# Changing a minibinder against a yeast protein

The target was Topoisomerase I damage affected protein 2 from Pichia kudriavzevii, possibly a single domain of it.

Target sequence: MPSSPTIIKNAINAEKMPLSEDEVASLISHEIEQSTAVNEIITKLLNKISEKSSKFKAVVNASTIKFSELDSESNEIDTKFGSLWDTGKDGLYNLKFKLHDGSYLLVTIVFIYI

Its site comprised a sheet's edge strand (F56 to F67), an adjacent helix (including I42 and L46) and a largely hydrophobic face (including I77, W85 and V110). The 73-residue binder laid its first strand along that edge and its first helix across that face.

Starting binder: GKSIDEELAEISRKIFASNLAIALAHLPGENSRVEVKTAFSFLLDSDETEDFEVELDATPDELREILAELFSQ

Predicted starting complex, target first:
């Protein structure tokens, strides 16, 4: 039983974006359960964004972080040190997933209103 | 406003720095290493997409050096 989303980070302007944070988390969790390659997950996310709206450009980043020493006492990662997008129409999602091999997958989505 | 090229570059730099800062914050000791595999994909005008990847394996000191470079532009 994969435990895909461990922590969902703060979203900015989520109610105005073509996908909700929950929709994004569910899509990524499903793909992780299917053992989908990270690059393919990113592509599927971009395709979904494009299907929902032509009014946004997007940047999707996915980073796998694997420590040589597995210490997972805290699964909370504070993304408040990241940038805040203060344009009123742009959006930012930050999501963290703990993978089966003990590594982390960090997904960042920036929506840029056209 | 900002040009799209400038906005994308700034966003990418901030995201990359954030990922490395998170990795650095979770390293248990100065001799520990972290492997970071990161991929960016961009939804551009005219349905163009662009991808690139970076892979690194680093100690805390190496991460600090990379972060310093990113912040210095």
């Amino acid at each position: 039983m994969p435990s895909s989303p461990t922590i969902i980070k703060n979203a900015i302007n989520a109610e105005k974006m073509p996908l909700s944070e929950d929709e994004v988390a569910s899509l990524i969790s499903h793909e992780i359960e299917q053992s989908t390659a990270v690059n393919e997950i990113i592509t599927k996310l971009l395709n979904k964004i494009s299907e929902k709206s032509s009014k946004f450009k997007a940047v999707v980043n996915a980073s796998t972080i694997k420590f040589s020493e597995l210490d997972s006492e805290s699964n909370e990662i504070d993304t408040k040190f990241g940038s805040l997008w203060d344009t009123g129409k742009d959006g930012l999602y930050n999501l963290k997933f703990k993978l089966h091999d003990g590594s982390y997958l960090l997904v960042t989505i920036v929506f840029i209103y056209i | 406003g900002k040009s799209i090229d400038e906005e994308l570059a700034e966003i990418s730099r901030k995201i990359f720095a954030s990922n490395l800062a998170i990795a650095l914050a979770h390293l248990p000791g100065e001799n520990s290493r972290v492997e970071v595999k990161t991929a960016f994909s961009f939804l551009l005008d005219s349905d163009e997409t662009e991808d690139f990847e970076v892979e690194l394996d680093a100690t805390p000191d190496e991460l600090r050096e990379i972060l310093a470079e990113l912040f210095s532009q």

All structures and outcomes came from computation, not laboratory measurement. Changed residues below are the binder's, and their contact partners are the target's.

## Mutant 1

The changes were A to W at position 23, R to S at 33, S to I at 41 and E to Y at 53. A23 had touched target I65, R33 S68, and S41 L46 and V60, while E53 hydrogen-bonded to N39.

The calculation strongly disfavored this mutant. W23 added target S63 and I41 added I42, but Y53 only grazed N39. Binder N19 lost its hydrogen bond to S63, perhaps crowded by the tryptophan.

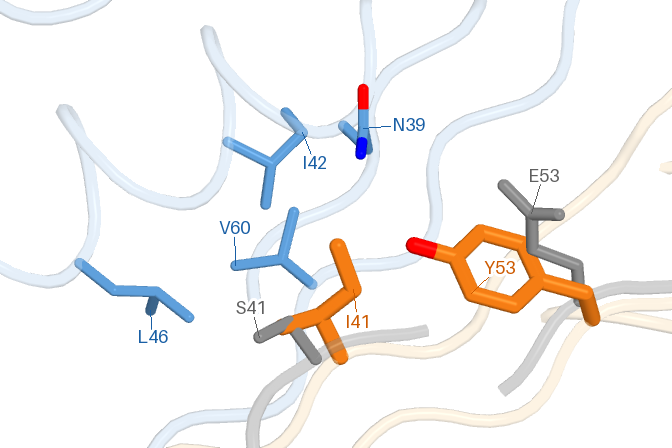
S to I at 41 and E to Y at 53 near target N39, I42 and L46, with old side chains gray, new ones orange and target residues blue. The close-ups each come from a single predicted structure, whose polar contacts are dashed; only those that persist from model to model count as bonds in the text.

## Mutant 2

This mutant took L to M at position 8, G to N at 29 and K to R at 37. Helix residue L8 had touched target I112, G29 had no stable partner, and K37 paired with T64 through the backbone.

It was superior by the score and became the best design so far, carrying all three changes forward. M8 reached target K57 and V59 as well as I112, N29 brushed E69, and R37 kept the pairing. Flexible methionine may have filled its site better, though no change was tested alone.

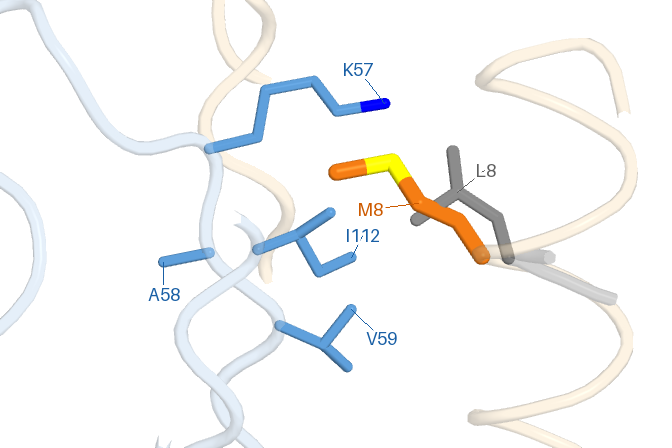
L to M at 8 near target K57, V59 and I112.

## Mutant 3

Next came F to L at position 42, S to P at 46 and T to R at 49. Strand residue F42 had rested on target V59, S46 lacked a steady partner, and T49 skimmed L46.

The combination was computed to be highly unfavorable, and the binder could not be placed reliably. Proline may have distorted the loop after the pairing strand.

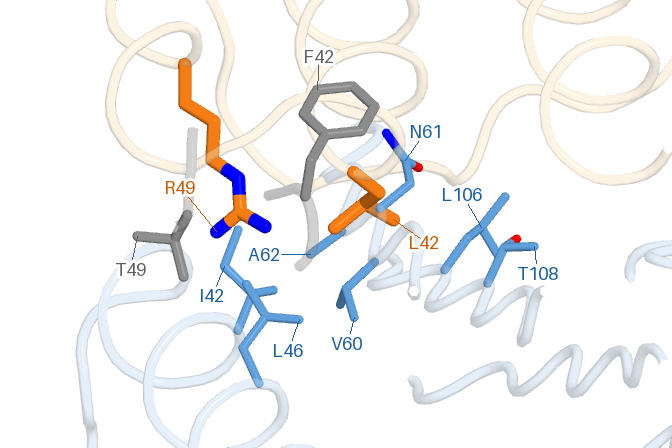
F to L at 42 and T to R at 49, overlaid on the earlier pose, near target I42, L46 and V60.

## Mutant 4

The changes were I to F at position 15, A to V at 23, R to A at 37 and A to E at 39. In the helix, I15 had touched target N61, F81 and T108, and A23 touched I65. R37 and A39 made backbone bonds along the target's edge.

This mutant was far inferior by the score. F15 traded target F81 for L92 and V110, and E39 met N39 but lost the bond to N61. Three other helix contacts vanished, suggesting that larger side chains had shifted the helix.

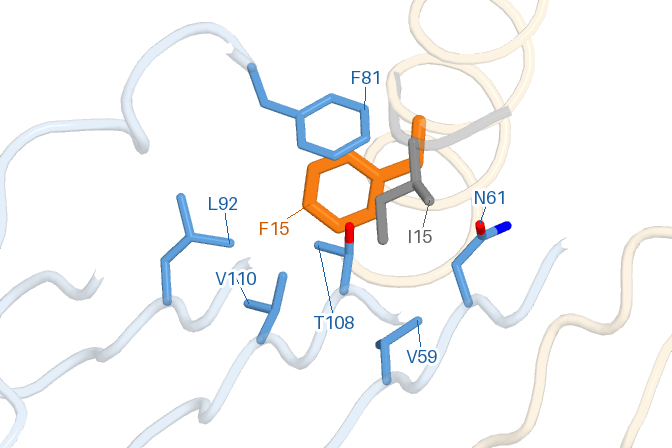
I to F at 15 near target F81, L92 and V110.

## Mutant 5

Here the changes were S to P at position 18, E to M at 35, F to K at 40 and L to M at 43. S18 had grazed target K80, E35 paired with K66, F40 covered V59 and N61, and L43 lay against I49, S50 and A58.

The calculation heavily disfavored them, giving no dependable complex. Proline within a helix and a charge against valine were both plausible causes.

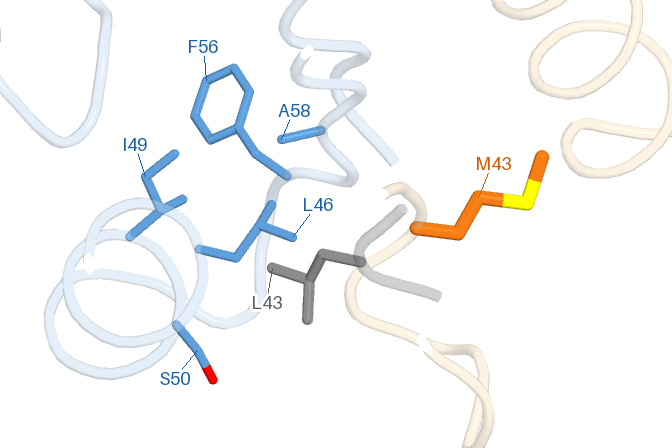
L to M at 43 near target I49, S50 and A58.

## Mutant 6

This mutant combined I to H at position 4, V to F at 34, L to E at 44 and D to M at 45. V34 had touched target F67. The other three met K57, L44 only faintly, and D45 also reached I114.

It was computed to be very unfavorable, with its placement uncertain. Phenylalanine may have been too bulky beside target F67.

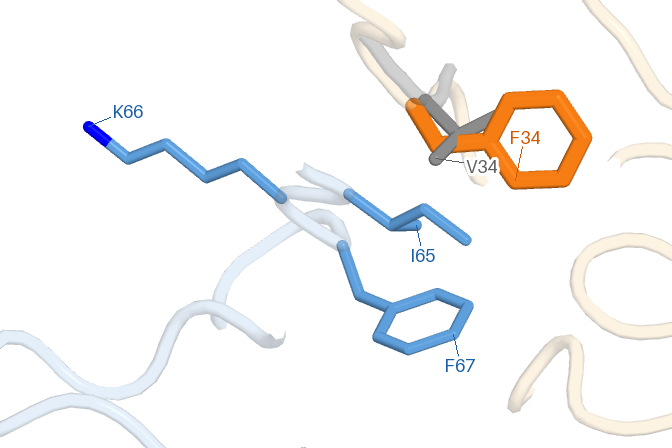
V to F at 34 near target I65, K66 and F67.

## Mutant 7

The changes were I to S at position 11, R to Y at 37 and T to D at 38. I11 had nestled among target V59, W85, V110 and I112. R37 paired with T64, and T38 hydrogen-bonded to N61 and S63.

By the score it was greatly inferior, and no trustworthy arrangement emerged. Serine probably left the hydrophobic pocket unfilled, while aspartate may have buried a charge.

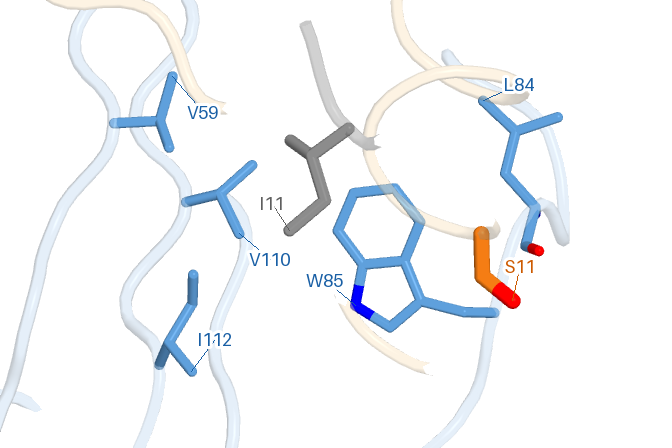
I to S at 11, overlaid on the earlier pose, near target V59, W85 and V110.

## Mutant 8

Next were N to T at position 19, R to W at 33, V to E at 34 and A to S at 39. N19 had hydrogen-bonded to target N61 and S63, and V34 touched F67. R33 and A39 paired with S68 and A62.

The calculation strongly disfavored the set and left its docking unresolved. Threonine may have fallen short of asparagine's partners, and glutamate likely suited the aromatic F67 poorly.

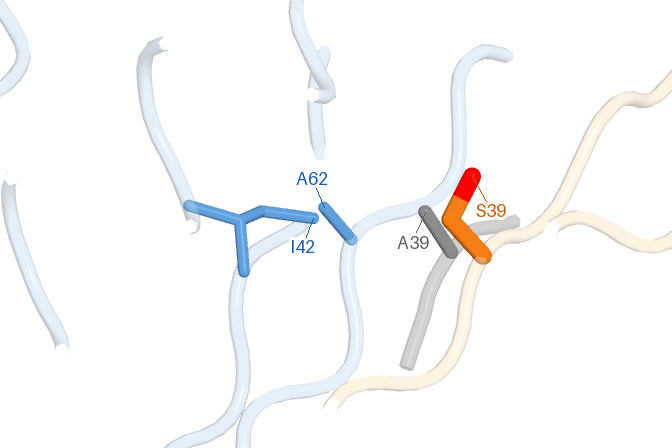
A to S at 39 near target I42 and A62.

## Mutant 9

Three side chains shrank: I to A at position 22, V to A at 34 and S to G at 41. I22 had touched target I77, D78, T79 and L106, and V34 touched F67. S41 met I42 and L46 while pairing with V60.

The result was computed to be highly unfavorable, without a credible binding mode. The two alanines probably gave up too much hydrophobic surface.

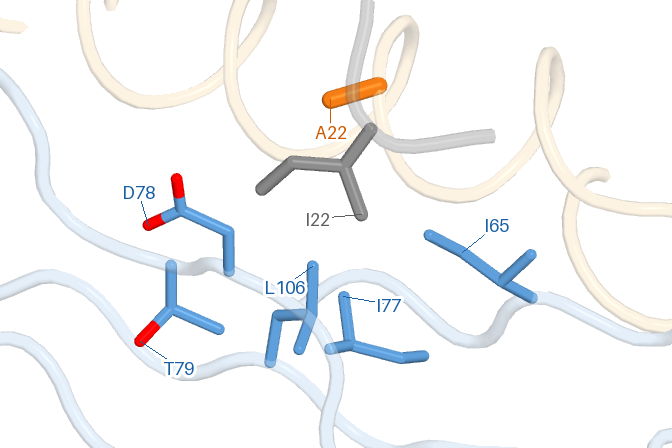
I to A at 22, overlaid on the earlier pose, near target I77, T79 and L106.

## Mutant 10

The changes were S to W at position 18, H to T at 26, L to W at 43 and L to Q at 44. S18 and L44 had brushed target K80 and K57. H26 touched F67 and I77, and L43 sat by I49 and S50, pairing with A58.

This mutant was much inferior by the score. W18 spread over target T79, K80 and F81, and Q44 bonded to the F56 backbone. However, T26 lost I77, and W43 abandoned leucine's partners for K57, apparently too large for the original niche.

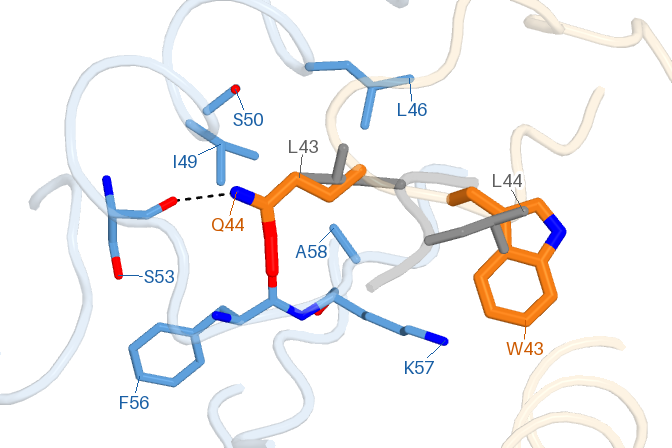
L to W at 43 and L to Q at 44 near target I49, F56 and K57.

## Mutant 11

This mutant had I to A at position 15, F to P at 40 and L to F at 44. I15 had contacted target N61, F81 and T108, F40 covered V59 and N61, and L44 skimmed K57.

It was sharply disfavored by the calculation, which could not position it with confidence. Alanine may have left a cavity, and proline, lacking a backbone NH, may have disrupted the strand.

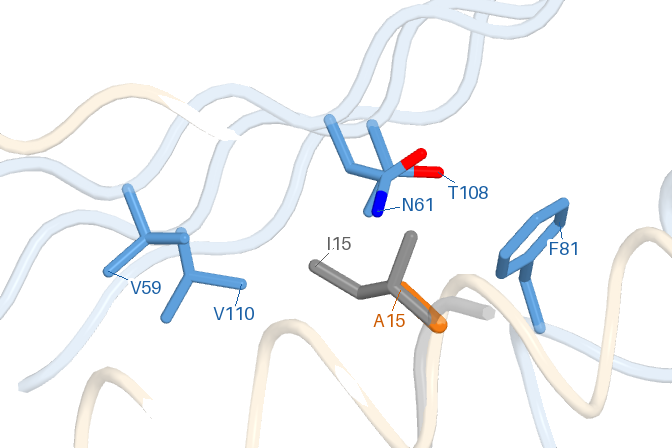
I to A at 15 near target N61, F81 and T108.

## Mutant 12

The changes were S to L at position 18, N to T at 19, L to F at 27 and D to M at 47. N19 had bonded to target N61 and S63, and L27 touched F67. S18 and D47 only grazed K80 and S50.

They were computed to be very unfavorable, leaving the complex ill-defined. This second setback involving T19 hinted that asparagine's hydrogen bonds mattered, without proving it.

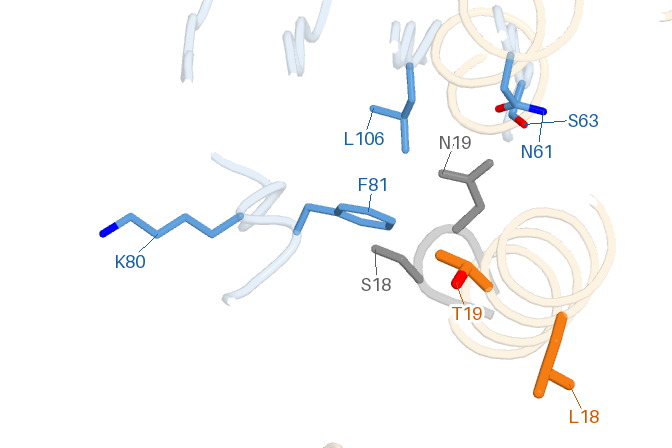
N to T at 19 and S to L at 18, overlaid on the earlier pose, near target N61, S63 and K80.

## Mutant 13

Next came N to Y at position 29, R to T at 37, L to Y at 43 and E to R at 53. N29 and E53 had lightly met target E69 and N39. R37 paired with T64, and L43 touched I49, S50 and A58.

The score rated it far inferior. Y29 and R53 found no stable partners. T37 and Y43 kept their backbone pairing, but Y43 lost target I49, again suggesting that an aromatic ring fitted poorly there.

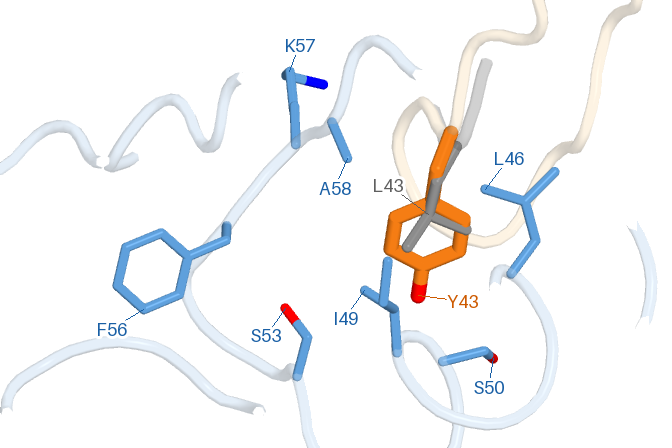
L to Y at 43 near target I49, S50 and A58.

## Mutant 14

The changes were H to A at position 26, F to L at 42 and D to S at 45. H26 had touched target F67 and I77, F42 touched V59, and D45 met K57 and I114.

The calculation disfavored this mutant, though less severely than the earlier setbacks. A26 kept only target F67, L42 merely grazed A58 and V59, and S45 lost its partners. The thinner contact may have outweighed a new bond from binder S46 to target S50.

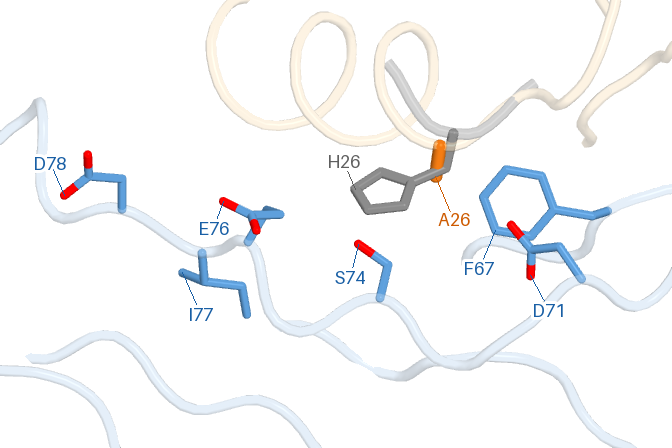
H to A at 26 near target F67, E76 and I77.

## Mutant 15

Three helix residues changed: I to L at position 11, K to F at 14 and H to F at 26. I11 had touched target V59, W85, V110 and I112. K14 lay on F81 and L84, and H26 on F67 and I77.

The mutant was computed to be strongly unfavorable. L11 lost target I112 and F14 lost F81, while F26 added E76. Binder M8 and D45 both left target K57. Side-chain shape may have mattered more than added hydrophobicity.

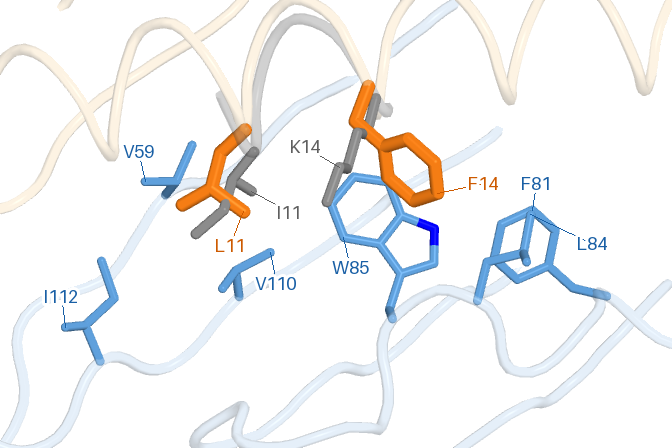
I to L at 11 and K to F at 14 near target F81, L84 and I112.

## Mutant 16

The changes all lay in the pairing strand: T to S at position 38, A to E at 39, S to G at 41 and F to L at 42. T38 had bonded to target N61 and S63, and A39 to N61 and A62. S41 touched I42 and L46 while pairing with V60, and F42 touched V59.

The calculation favored this mutant, and all four changes were kept. The hydrogen bonds survived, E39 gained target V38, G41 retained only its backbone pairing, and L42 still touched V59. Binder S46 gained a bond to target S50.

Smaller side chains may have let the strand settle closer, although the contacts did not clearly explain the gain. E39, G41 and L42 had each appeared in disfavored mutants, so their effects probably depended on the accompanying changes.

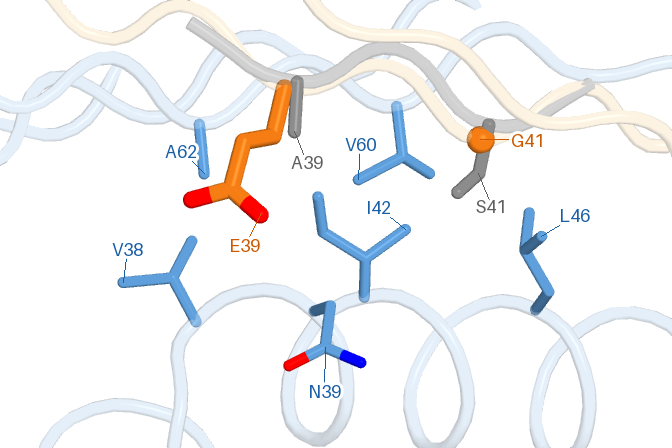
A to E at 39 and S to G at 41 near target V38, I42 and V60.

## The final design and the target's preferences

Mutant 16, which included the changes of mutant 2, was the best overall. It was far superior to the start by the score, with a confidently predicted interface.

Final binder: GKSIDEEMAEISRKIFASNLAIALAHLPNENSRVEVRSEFGLLLDSDETEDFEVELDATPDELREILAELFSQ

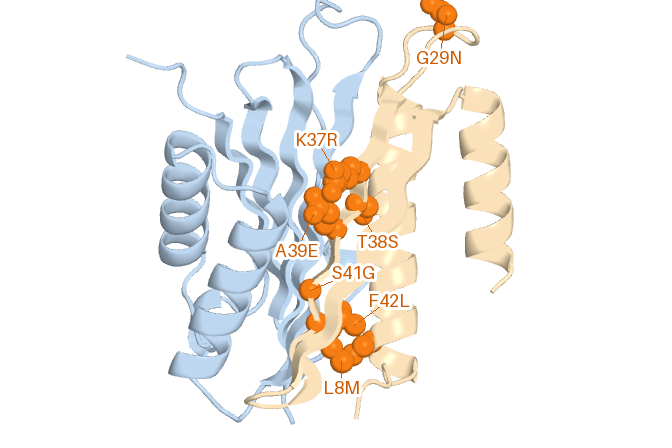
The final complex, with the target pale blue, the binder pale orange and side chains differing from the start as orange spheres.

The predictions favored a binder strand paired with the target's edge through positions 33, 35, 37, 39, 41 and 43. They favored compact V34 against target F67, hydrophobic F40 and L42 over V59, and L43 beside I49. Small S38 and G41 suited the strand in combination with E39 and L42.

On the binder helix, they favored flexible M8, branched I11, I15 and I22 against the hydrophobic face, and H26 spanning target F67 and I77. Neutral, polar N19 and S38 supplied hydrogen bonds to target N61 and S63.

With the caveat that changes always came in groups, the predictions argued against prolines in or just after the contacting helix and strand, charges at binder positions 34, 38 and 40, shrinking the three helix isoleucines, and aromatic bulk at 15, 23, 34 and 43.